# A nanobody against an Rrf2 family regulator

The starting design is a nanobody that sets all three CDR loops against a largely helical surface of an Rrf2 family transcriptional regulator from Cytophagales. All structures and binding outcomes here are computed predictions, not measurements.

Target sequence: MISKTCGYAIRAIVLLNEHPGEKLGVVQIAEQLGIPQHFLSKVLKDLAKHQLISSVKGPHGGYFSNQTTPNASLIDIIHVIDGLGVLNKCFLGKDRCSQTNPCPLHNEFEKSRQYLFEVFRNRTISQLNLSDAHNLI

Starting nanobody: QLQLVESGGGLVQAGGSMRLSCAASGTILYYITGWHRQAPGKQRELVAKIFGRITEYDDSVKGRFTISRDNTKNTVYLQMNSLKVEDTAVYYCAADDVLREGLTYWGQGTQVTVSS

In silico complex, binder last:
């Protein structure tokens, strides 16, 4: 459903949100979360590009939470990392489900996809802690 | 069936500002909403789109245009500043269904004309 990379992104942004006013480098975040540094570098850049977190270059730089970070929802993270298409993937392995070309189970899973969308839309970063985010992945 | 109605277009001098509105007939909560434009003899092109806190802009309008939306009013806005003659086009509101890929609704369009 959502990717492993998206799970890393959620854990990273929750960590930053729990350290307000601190700038953390990629190495520090990777070590604290126990995740591969190469995944994290791209994740942090994507989150910062979309202003879900902030970054500052230079020897005293790093990534940090901003005014948007605590109110960002899980759907915002999924959108940036995986794209929203992950929410409408066909159960039978088709690339997409649509009203004009439904798979046999399209209507049966539509309410389930809507429910997942609402779960992800309604959960903010401030409502998570590092233990919760770790267990979600 | 989601229906979209644009308003706010018209004639404006270069350097001026204009705000477009797009009223939807129902909830836009499950849609990526945005604006496209089509100049005479050209293909329709994306101007800006928004879903949640995530926005995307064409490079030609970055820093000059701001997209926003109000989910409670089911309305999408495009604030256009520092307008140029090349911004002259018909502007269309669009809504892409997040839960039903490939399902896109379009408005009828509103003309924006920028005079020098």
């Amino acid at each position: 459903m959502i990717s492993k990379t998206c799970g890393y992104a959620i854990r990273a942004i929750v960590l930053l949100n729990e350290h307000p006013g601190e700038k953390l480098g990629v190495v520090q975040i990777a070590e604290q979360l126990g995740i591969p540094q190469h995944f994290l570098s791209k994740v942090l850049k994507d989150l910062a590009k979309h202003q879900l977190i902030s970054s500052v270059k230079g020897p005293h730089g790093g990534y940090f939470s901003n005014q948007t970070t605590p109110n960002a929802s899980l759907i915002d993270i999924i959108h940036v990392i995986d794209g929203l298409g992950v929410l409408n993937k066909c159960f039978l392995g088709k690339d997409r489900c649509s009203q004009t070309n439904p798979c046999p189970l399209h209507n049966e899973f539509e309410k389930s996809r809507q429910y997942l969308f609402e779960v992800f839309r309604n959960r903010t970063i401030s409502q998570l802690n590092l233990s919760d985010a770790h267990n979600l992945i | 069936q989601l229906q979209l109605v644009e308003s706010g277009g018209g004639l404006v001098q270069a350097g001026g500002s204009m705000r477009l509105s797009c009223a939807a007939s129902g909830t836009i909560l499950y849609y990526i909403t945005g604006w496209h434009r089509q100049a005479p003899g050209k293909q329709r092109e994306l101007v800006a789109k928004i879903f949640g806190r995530i926005t995307e802009y064409d490079d030609s309008v970055k820093g000059r245009f701001t997209i926003s939306r109000d989910n409670t009013k089911n309305t999408v806005y495009l604030q256009m500043n520092s307008l140029k003659v090349e911004d002259t086009a018909v502007y269309y509101c669009a809504a892409d269904d997040v839960l039903r890929e490939g399902l896109t609704y379009w408005g009828q369009g509103t003309q924006v004309t920028v005079s020098s």

Numbering runs sequentially along each chain, without an antibody scheme. CDR1 lies on the target helix bearing Gln114, Phe117, Glu118 and Arg121. CDR2 covers the target's Asp76 and His79, while CDR3 stretches from target Leu84 and Phe117 toward Glu110 and the loop around Arg96. Each variant is made from, and ranked against, the best design so far, the incumbent.

## CDR1 and CDR3 around target Phe117

Mutating tyrosine 30 to phenylalanine in CDR1 sharply lowers predicted affinity. The tyrosine rests on target Phe117 and hydrogen-bonds to Gln114 and Glu118. Losing its hydroxyl may matter, but the mutant cannot be placed reliably, so the size of the drop goes unexplained.

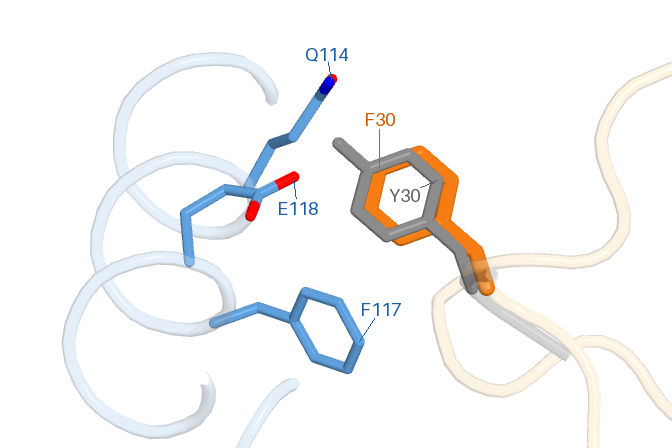
Tyrosine 30 to phenylalanine, with the old side chain gray, the new one orange, and target Gln114, Phe117 and Glu118 blue. These views use one predicted model apiece and draw its polar contacts as dashes; the discussion ignores those that don't recur across predictions.

In CDR3, valine 98 to tyrosine underperforms in silico. The valine sits against target Leu84 and Phe117, with its backbone bonded to Asn88. No dependable model emerges for the tyrosine, which may be too bulky here.

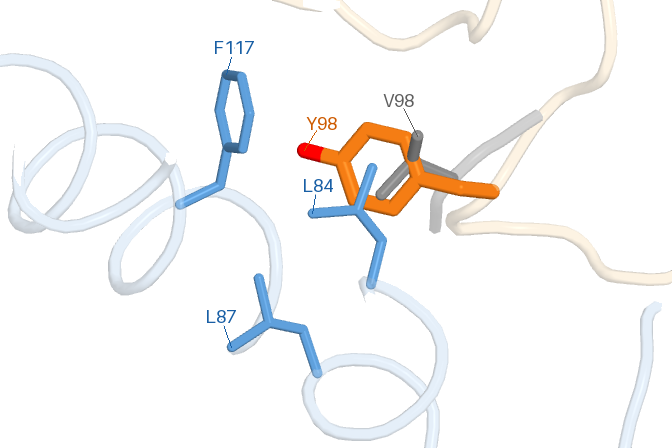
Valine 98 to tyrosine, beside target Leu84, Leu87 and Phe117.

The design taking valine 98 to tryptophan comes out behind in the prediction. The indole keeps valine's contacts and adds target Leu87. Elsewhere, binder Leu29 gains target Phe117, while binder Phe51 loses target Ile75. Both aromatic results suggest that a large ring here disturbs the surrounding fit.

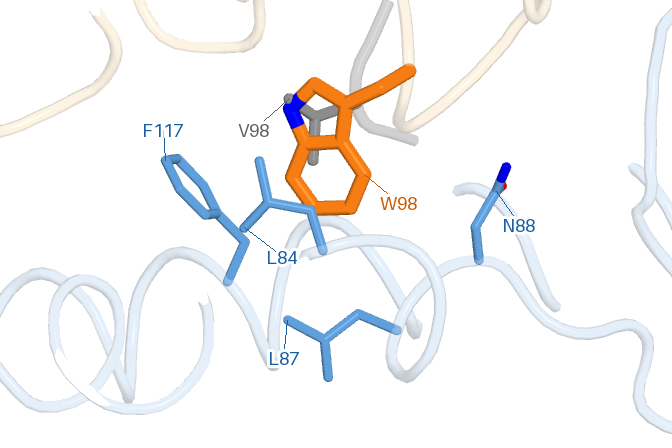
Valine 98 to tryptophan, among target Leu84, Leu87, Asn88 and Phe117.

## CDR2 along target Asp76 and His79

With arginine 53 to histidine, predicted affinity increases, and this design becomes the incumbent. Histidine gives up arginine's hydrogen bond to the backbone of target Asn71, but reaches Thr68 and adds a side-chain bond to Asp76 alongside the existing backbone one. The compact ring seems well placed for that carboxylate.

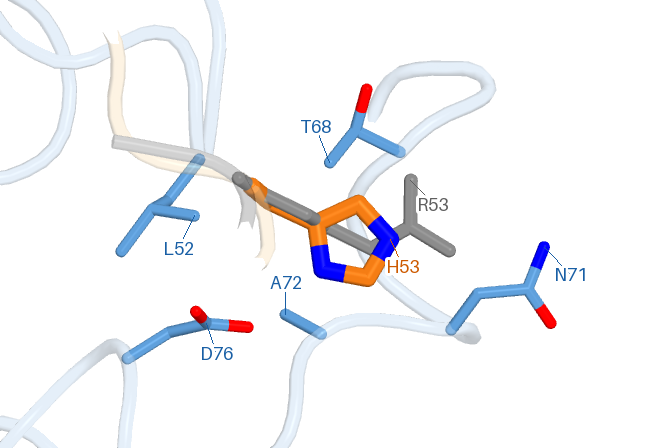
Arginine 53 to histidine, near target Thr68, Asn71 and Asp76.

Combining tyrosine 30 to alanine with phenylalanine 51 to valine is predicted to be deleterious. Alanine retains only target Phe117. Phe51 lay among target Ile75, His79, Leu84 and Phe117, a patch that valine merely grazes. Either truncation could account for the loss.

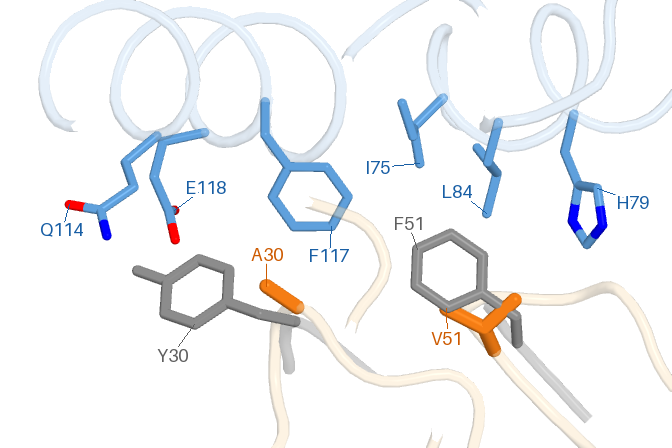
Tyrosine 30 to alanine and phenylalanine 51 to valine, with target Ile75, His79, Leu84, Gln114, Phe117 and Glu118.

Glycine 52 to asparagine, together with leucine 103 to valine, is predicted to be neutral, so the incumbent stays. Where glycine hardly met the target, asparagine hydrogen-bonds to Ser73 and Asp76 and touches Ile75. Binder position 103 has no lasting contact either way. The new bonds may only repay the cost of stripping water from polar groups.

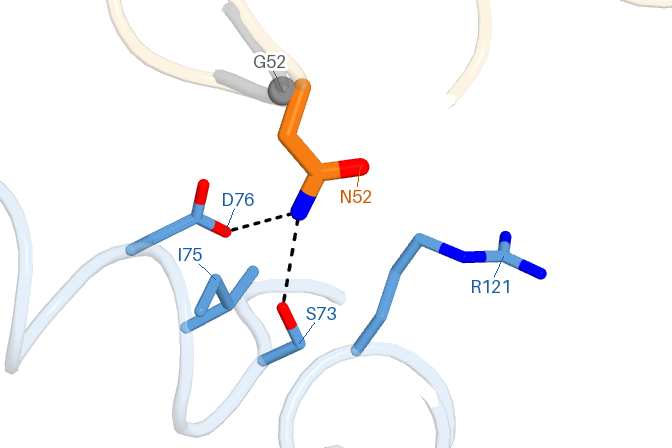
Glycine 52 to asparagine, beside target Ser73, Ile75 and Asp76.

A design with phenylalanine 51 to leucine and threonine 55 to isoleucine outperforms the incumbent in silico, and both mutations carry forward. The contacts do not explain why. Leucine keeps only target His79, and neither side chain at binder position 55 engages the target steadily. Binder Tyr30 also loses its bond to target Gln114, and binder Leu99 leaves target Phe117.

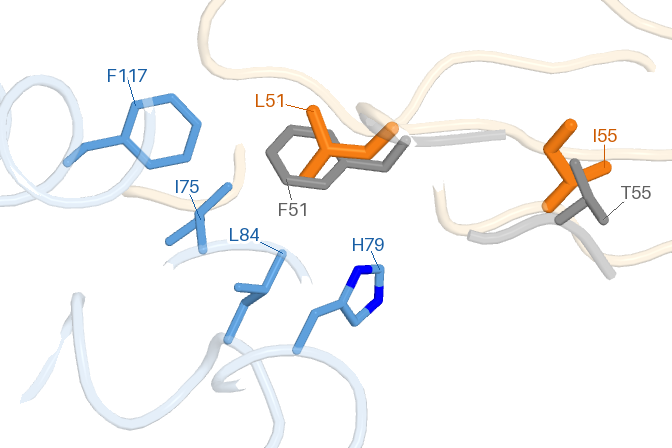
Phenylalanine 51 to leucine and threonine 55 to isoleucine, with target Ile75, His79, Leu84 and Phe117.

Pairing histidine 53 to tyrosine with glutamate 101 to asparagine leaves predicted affinity about the same, and neither is kept. Tyrosine trades the side-chain bond to target Asp76 for contact with Ala72, while binder Tyr30 regains its bond to target Gln114. Binder position 101 only skims the surface, before and after.

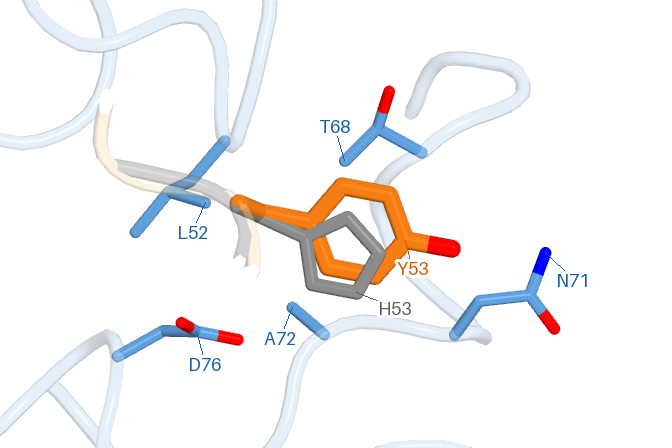
Histidine 53 to tyrosine, near target Thr68, Asn71, Ala72 and Asp76.

When histidine 53 to tyrosine comes with isoleucine 54 to arginine, the design falls far behind in the prediction. Ile54 nestles among target His50, Leu52, Asp76, His79 and Val80, and the mutant has no trustworthy placement. Since Tyr53 was tolerated in the previous pairing, the likelier cause is a long, charged side chain in a site suited to hydrophobic packing.

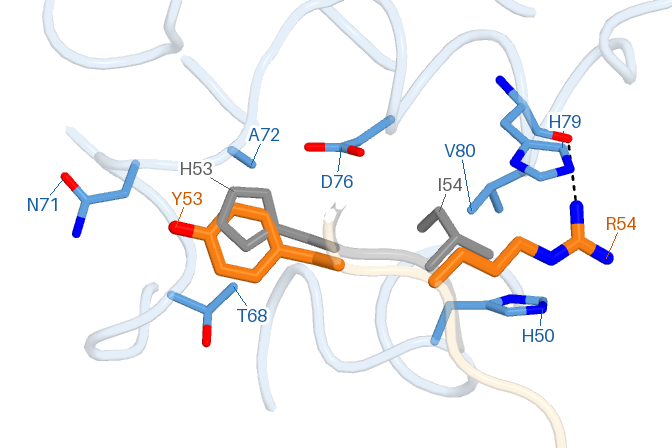
Histidine 53 to tyrosine and isoleucine 54 to arginine, with target His50, Asn71, Asp76, His79 and Val80.

## The target helix from Glu110 to Arg121 and the nearby loop

Tyrosine 30 to serine plus glutamate 101 to tyrosine comes out level in the prediction and is not adopted. Serine keeps target Phe117 but loses Gln114 and Glu118. Meanwhile, the new Tyr101 leans on target Arg96 and forms a backbone-to-backbone bond with Cys97, and binder Val98 picks up target Leu87. Gains in CDR3 may offset losses in CDR1.

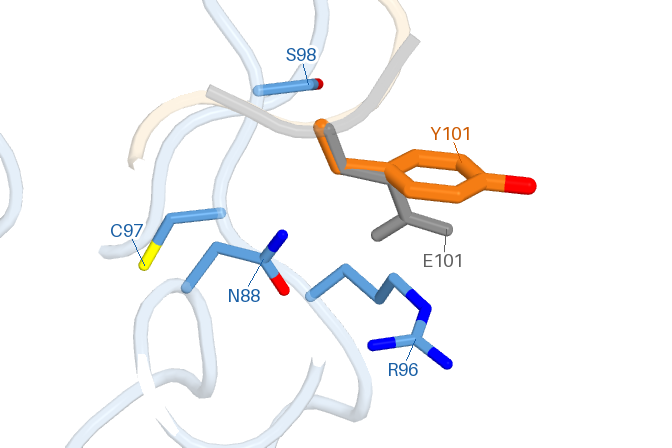
Glutamate 101 to tyrosine, beside target Asn88, Arg96, Cys97 and Ser98.

Joining tyrosine 30 to serine with leucine 51 to asparagine makes predicted affinity decrease steeply. The modelled complex is too uncertain to read. In the incumbent, Tyr30 covers target Gln114, Phe117 and Glu118 while Leu51 meets target His79, so small polar replacements plausibly weaken two loops at once.

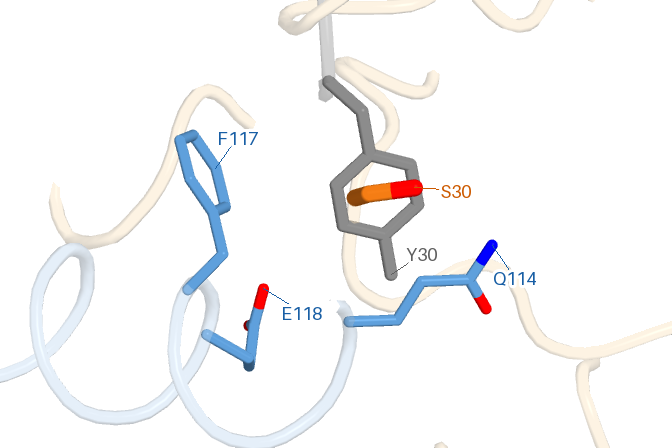
Tyrosine 30 to serine, with target Gln114, Phe117 and Glu118.

The combination of leucine 29 to glutamine and leucine 99 to glycine is predicted to be strongly deleterious. Glutamine replaces packing against target Arg121 with a hydrogen bond. Glycine abandons target Arg113 and Gln114 and just brushes Asn88. Lost nonpolar contact and a looser CDR3 are reasonable suspects, though the two mutations cannot be separated.

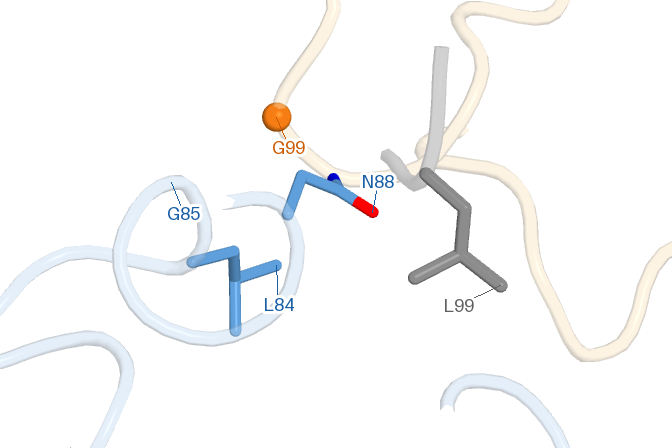
Leucine 99 to glycine, with the old binder superimposed on the new pose near target Leu84, Gly85 and Asn88.

On its own, leucine 29 to tryptophan gives lower predicted affinity. Both side chains lie against target Arg121, and binder Leu99 even recovers target Phe117. The larger ring finds no new partner, but the contacts offer no clear reason for the decline.

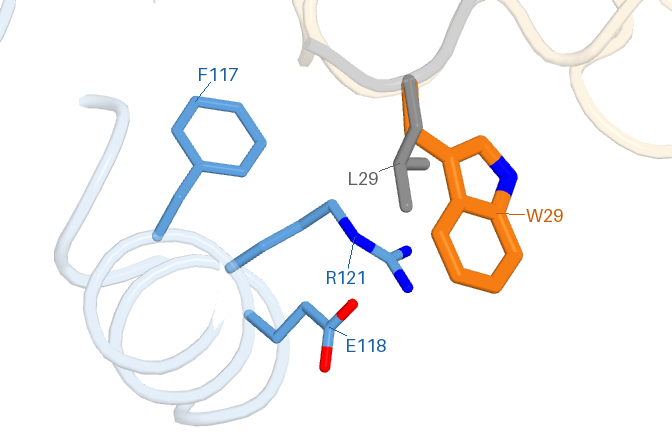
Leucine 29 to tryptophan, beside target Phe117, Glu118 and Arg121.

Changing leucine 99 to tyrosine and arginine 100 to asparagine yields a design that underperforms by a wide margin in silico. Tyrosine holds target Gln114 but loses Arg113. Asparagine touches target Gln99 but cannot replace arginine's salt bridge to Glu110, and binder Tyr30 slips off target Gln114. The missing charge pair and the altered packing may both contribute.

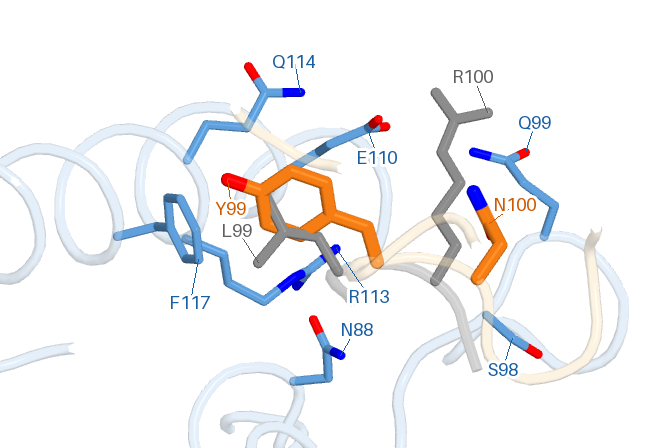
Leucine 99 to tyrosine and arginine 100 to asparagine, with target Gln99, Glu110, Arg113 and Gln114.

## The CDR2 and CDR3 flanks

Glycine 52 to asparagine with aspartate 97 to phenylalanine comes out ahead in the prediction and becomes the incumbent. Asn52 again bonds to target Ser73 and Asp76. Phe97 settles against target Glu110, where aspartate had no stable contact, and binder Leu29, Leu99 and Arg100 gain target Glu118, Leu87 and Ser98, respectively. Removing a negative charge near Glu110 may help, but Asn52's earlier neutral showing came in a different background, so the credit stays with the pair.

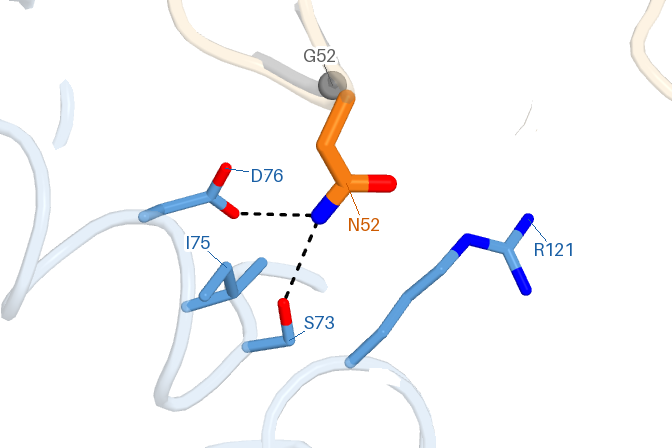
Glycine 52 to asparagine, with target Ser73, Ile75, Asp76 and Arg121.

Returning leucine 51 to phenylalanine while mutating leucine 103 to threonine lowers predicted affinity. The ring recovers target Ile75 and Leu84, and hydrogen bonds to target Gln114 and Asn88 reappear elsewhere. However, threonine loses the contact Leu103 now makes with target Gln99, and binder Leu29, His53 and Phe97 lose target Glu118, Asn71 and Glu110, respectively. A fuller centre may come at the expense of the edges.

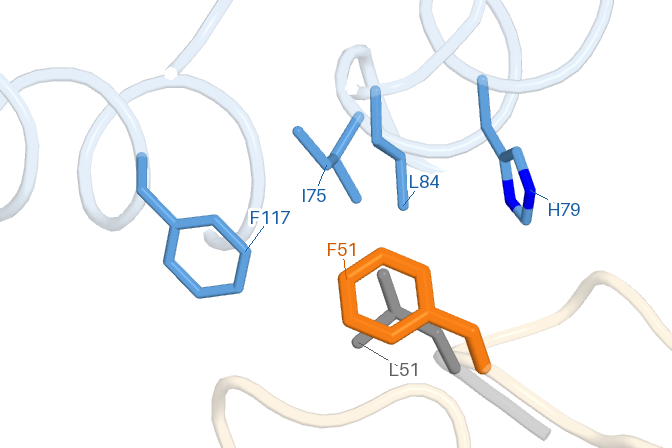
Leucine 51 to phenylalanine, among target Ile75, His79, Leu84 and Phe117.

Histidine 53 to methionine with arginine 100 to threonine is predicted to be roughly neutral, and the incumbent stands. Methionine preserves histidine's contacts except the side-chain bond to target Asp76. Threonine forfeits the salt bridge to target Glu110 and hydrogen bonds to Gln99 and His106, and neighbouring CDR3 residues lose contacts with the target loop. Why this costs so little is unclear, but the salt bridge appears dispensable in this design.

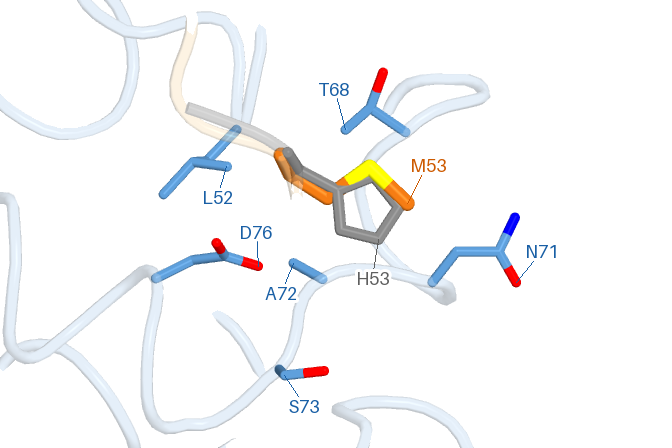
Histidine 53 to methionine, near target Thr68, Asn71 and Asp76.

## The whole interface

The best design carries phenylalanine 51 to leucine, glycine 52 to asparagine, arginine 53 to histidine, threonine 55 to isoleucine and aspartate 97 to phenylalanine. It far outperforms the start in silico, and its interface is modelled with confidence.

Best design: QLQLVESGGGLVQAGGSMRLSCAASGTILYYITGWHRQAPGKQRELVAKILNHIIEYDDSVKGRFTISRDNTKNTVYLQMNSLKVEDTAVYYCAADFVLREGLTYWGQGTQVTVSS

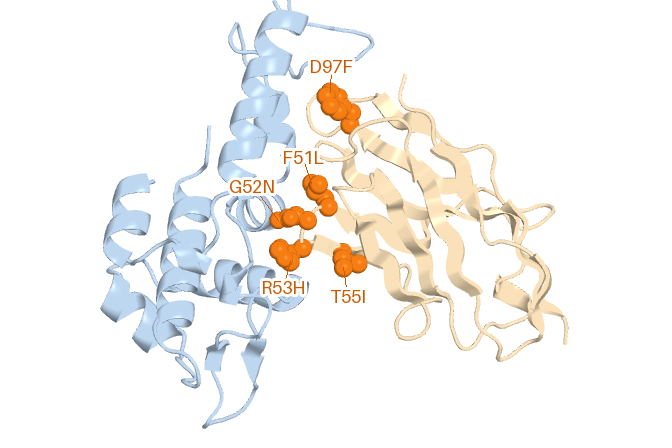
The final complex, with the target pale blue, the binder pale orange and side chains that differ from the start as orange spheres.

The predictions favor moderately sized aliphatic side chains across this surface: binder Leu51 and Ile54 around target His79, Val98 against target Leu84 and Phe117, Leu99 by target Leu87 and Arg113, and Leu29 on target Arg121. At binder position 30 they favor tyrosine, bonded to target Glu118, over phenylalanine, although serine is tolerated alongside Tyr101.

Around target Asp76, the preferred design offers hydrogen bonds from Asn52 and His53, with tyrosine or methionine at 53 tolerated in particular pairings. Near target Glu110 it places Phe97 and Arg100, though the arginine is not always needed. Phe97 with Asn52, and Leu51 with Ile55, are supported only as pairs.

The models disfavor large aromatics at binder positions 29 and 98, and designs containing arginine at 54, valine or asparagine at 51, or glycine or tyrosine at 99, all of which were tested with a second mutation. Here, a side chain that fits its site appears to matter more for predicted affinity than one that simply adds contacts.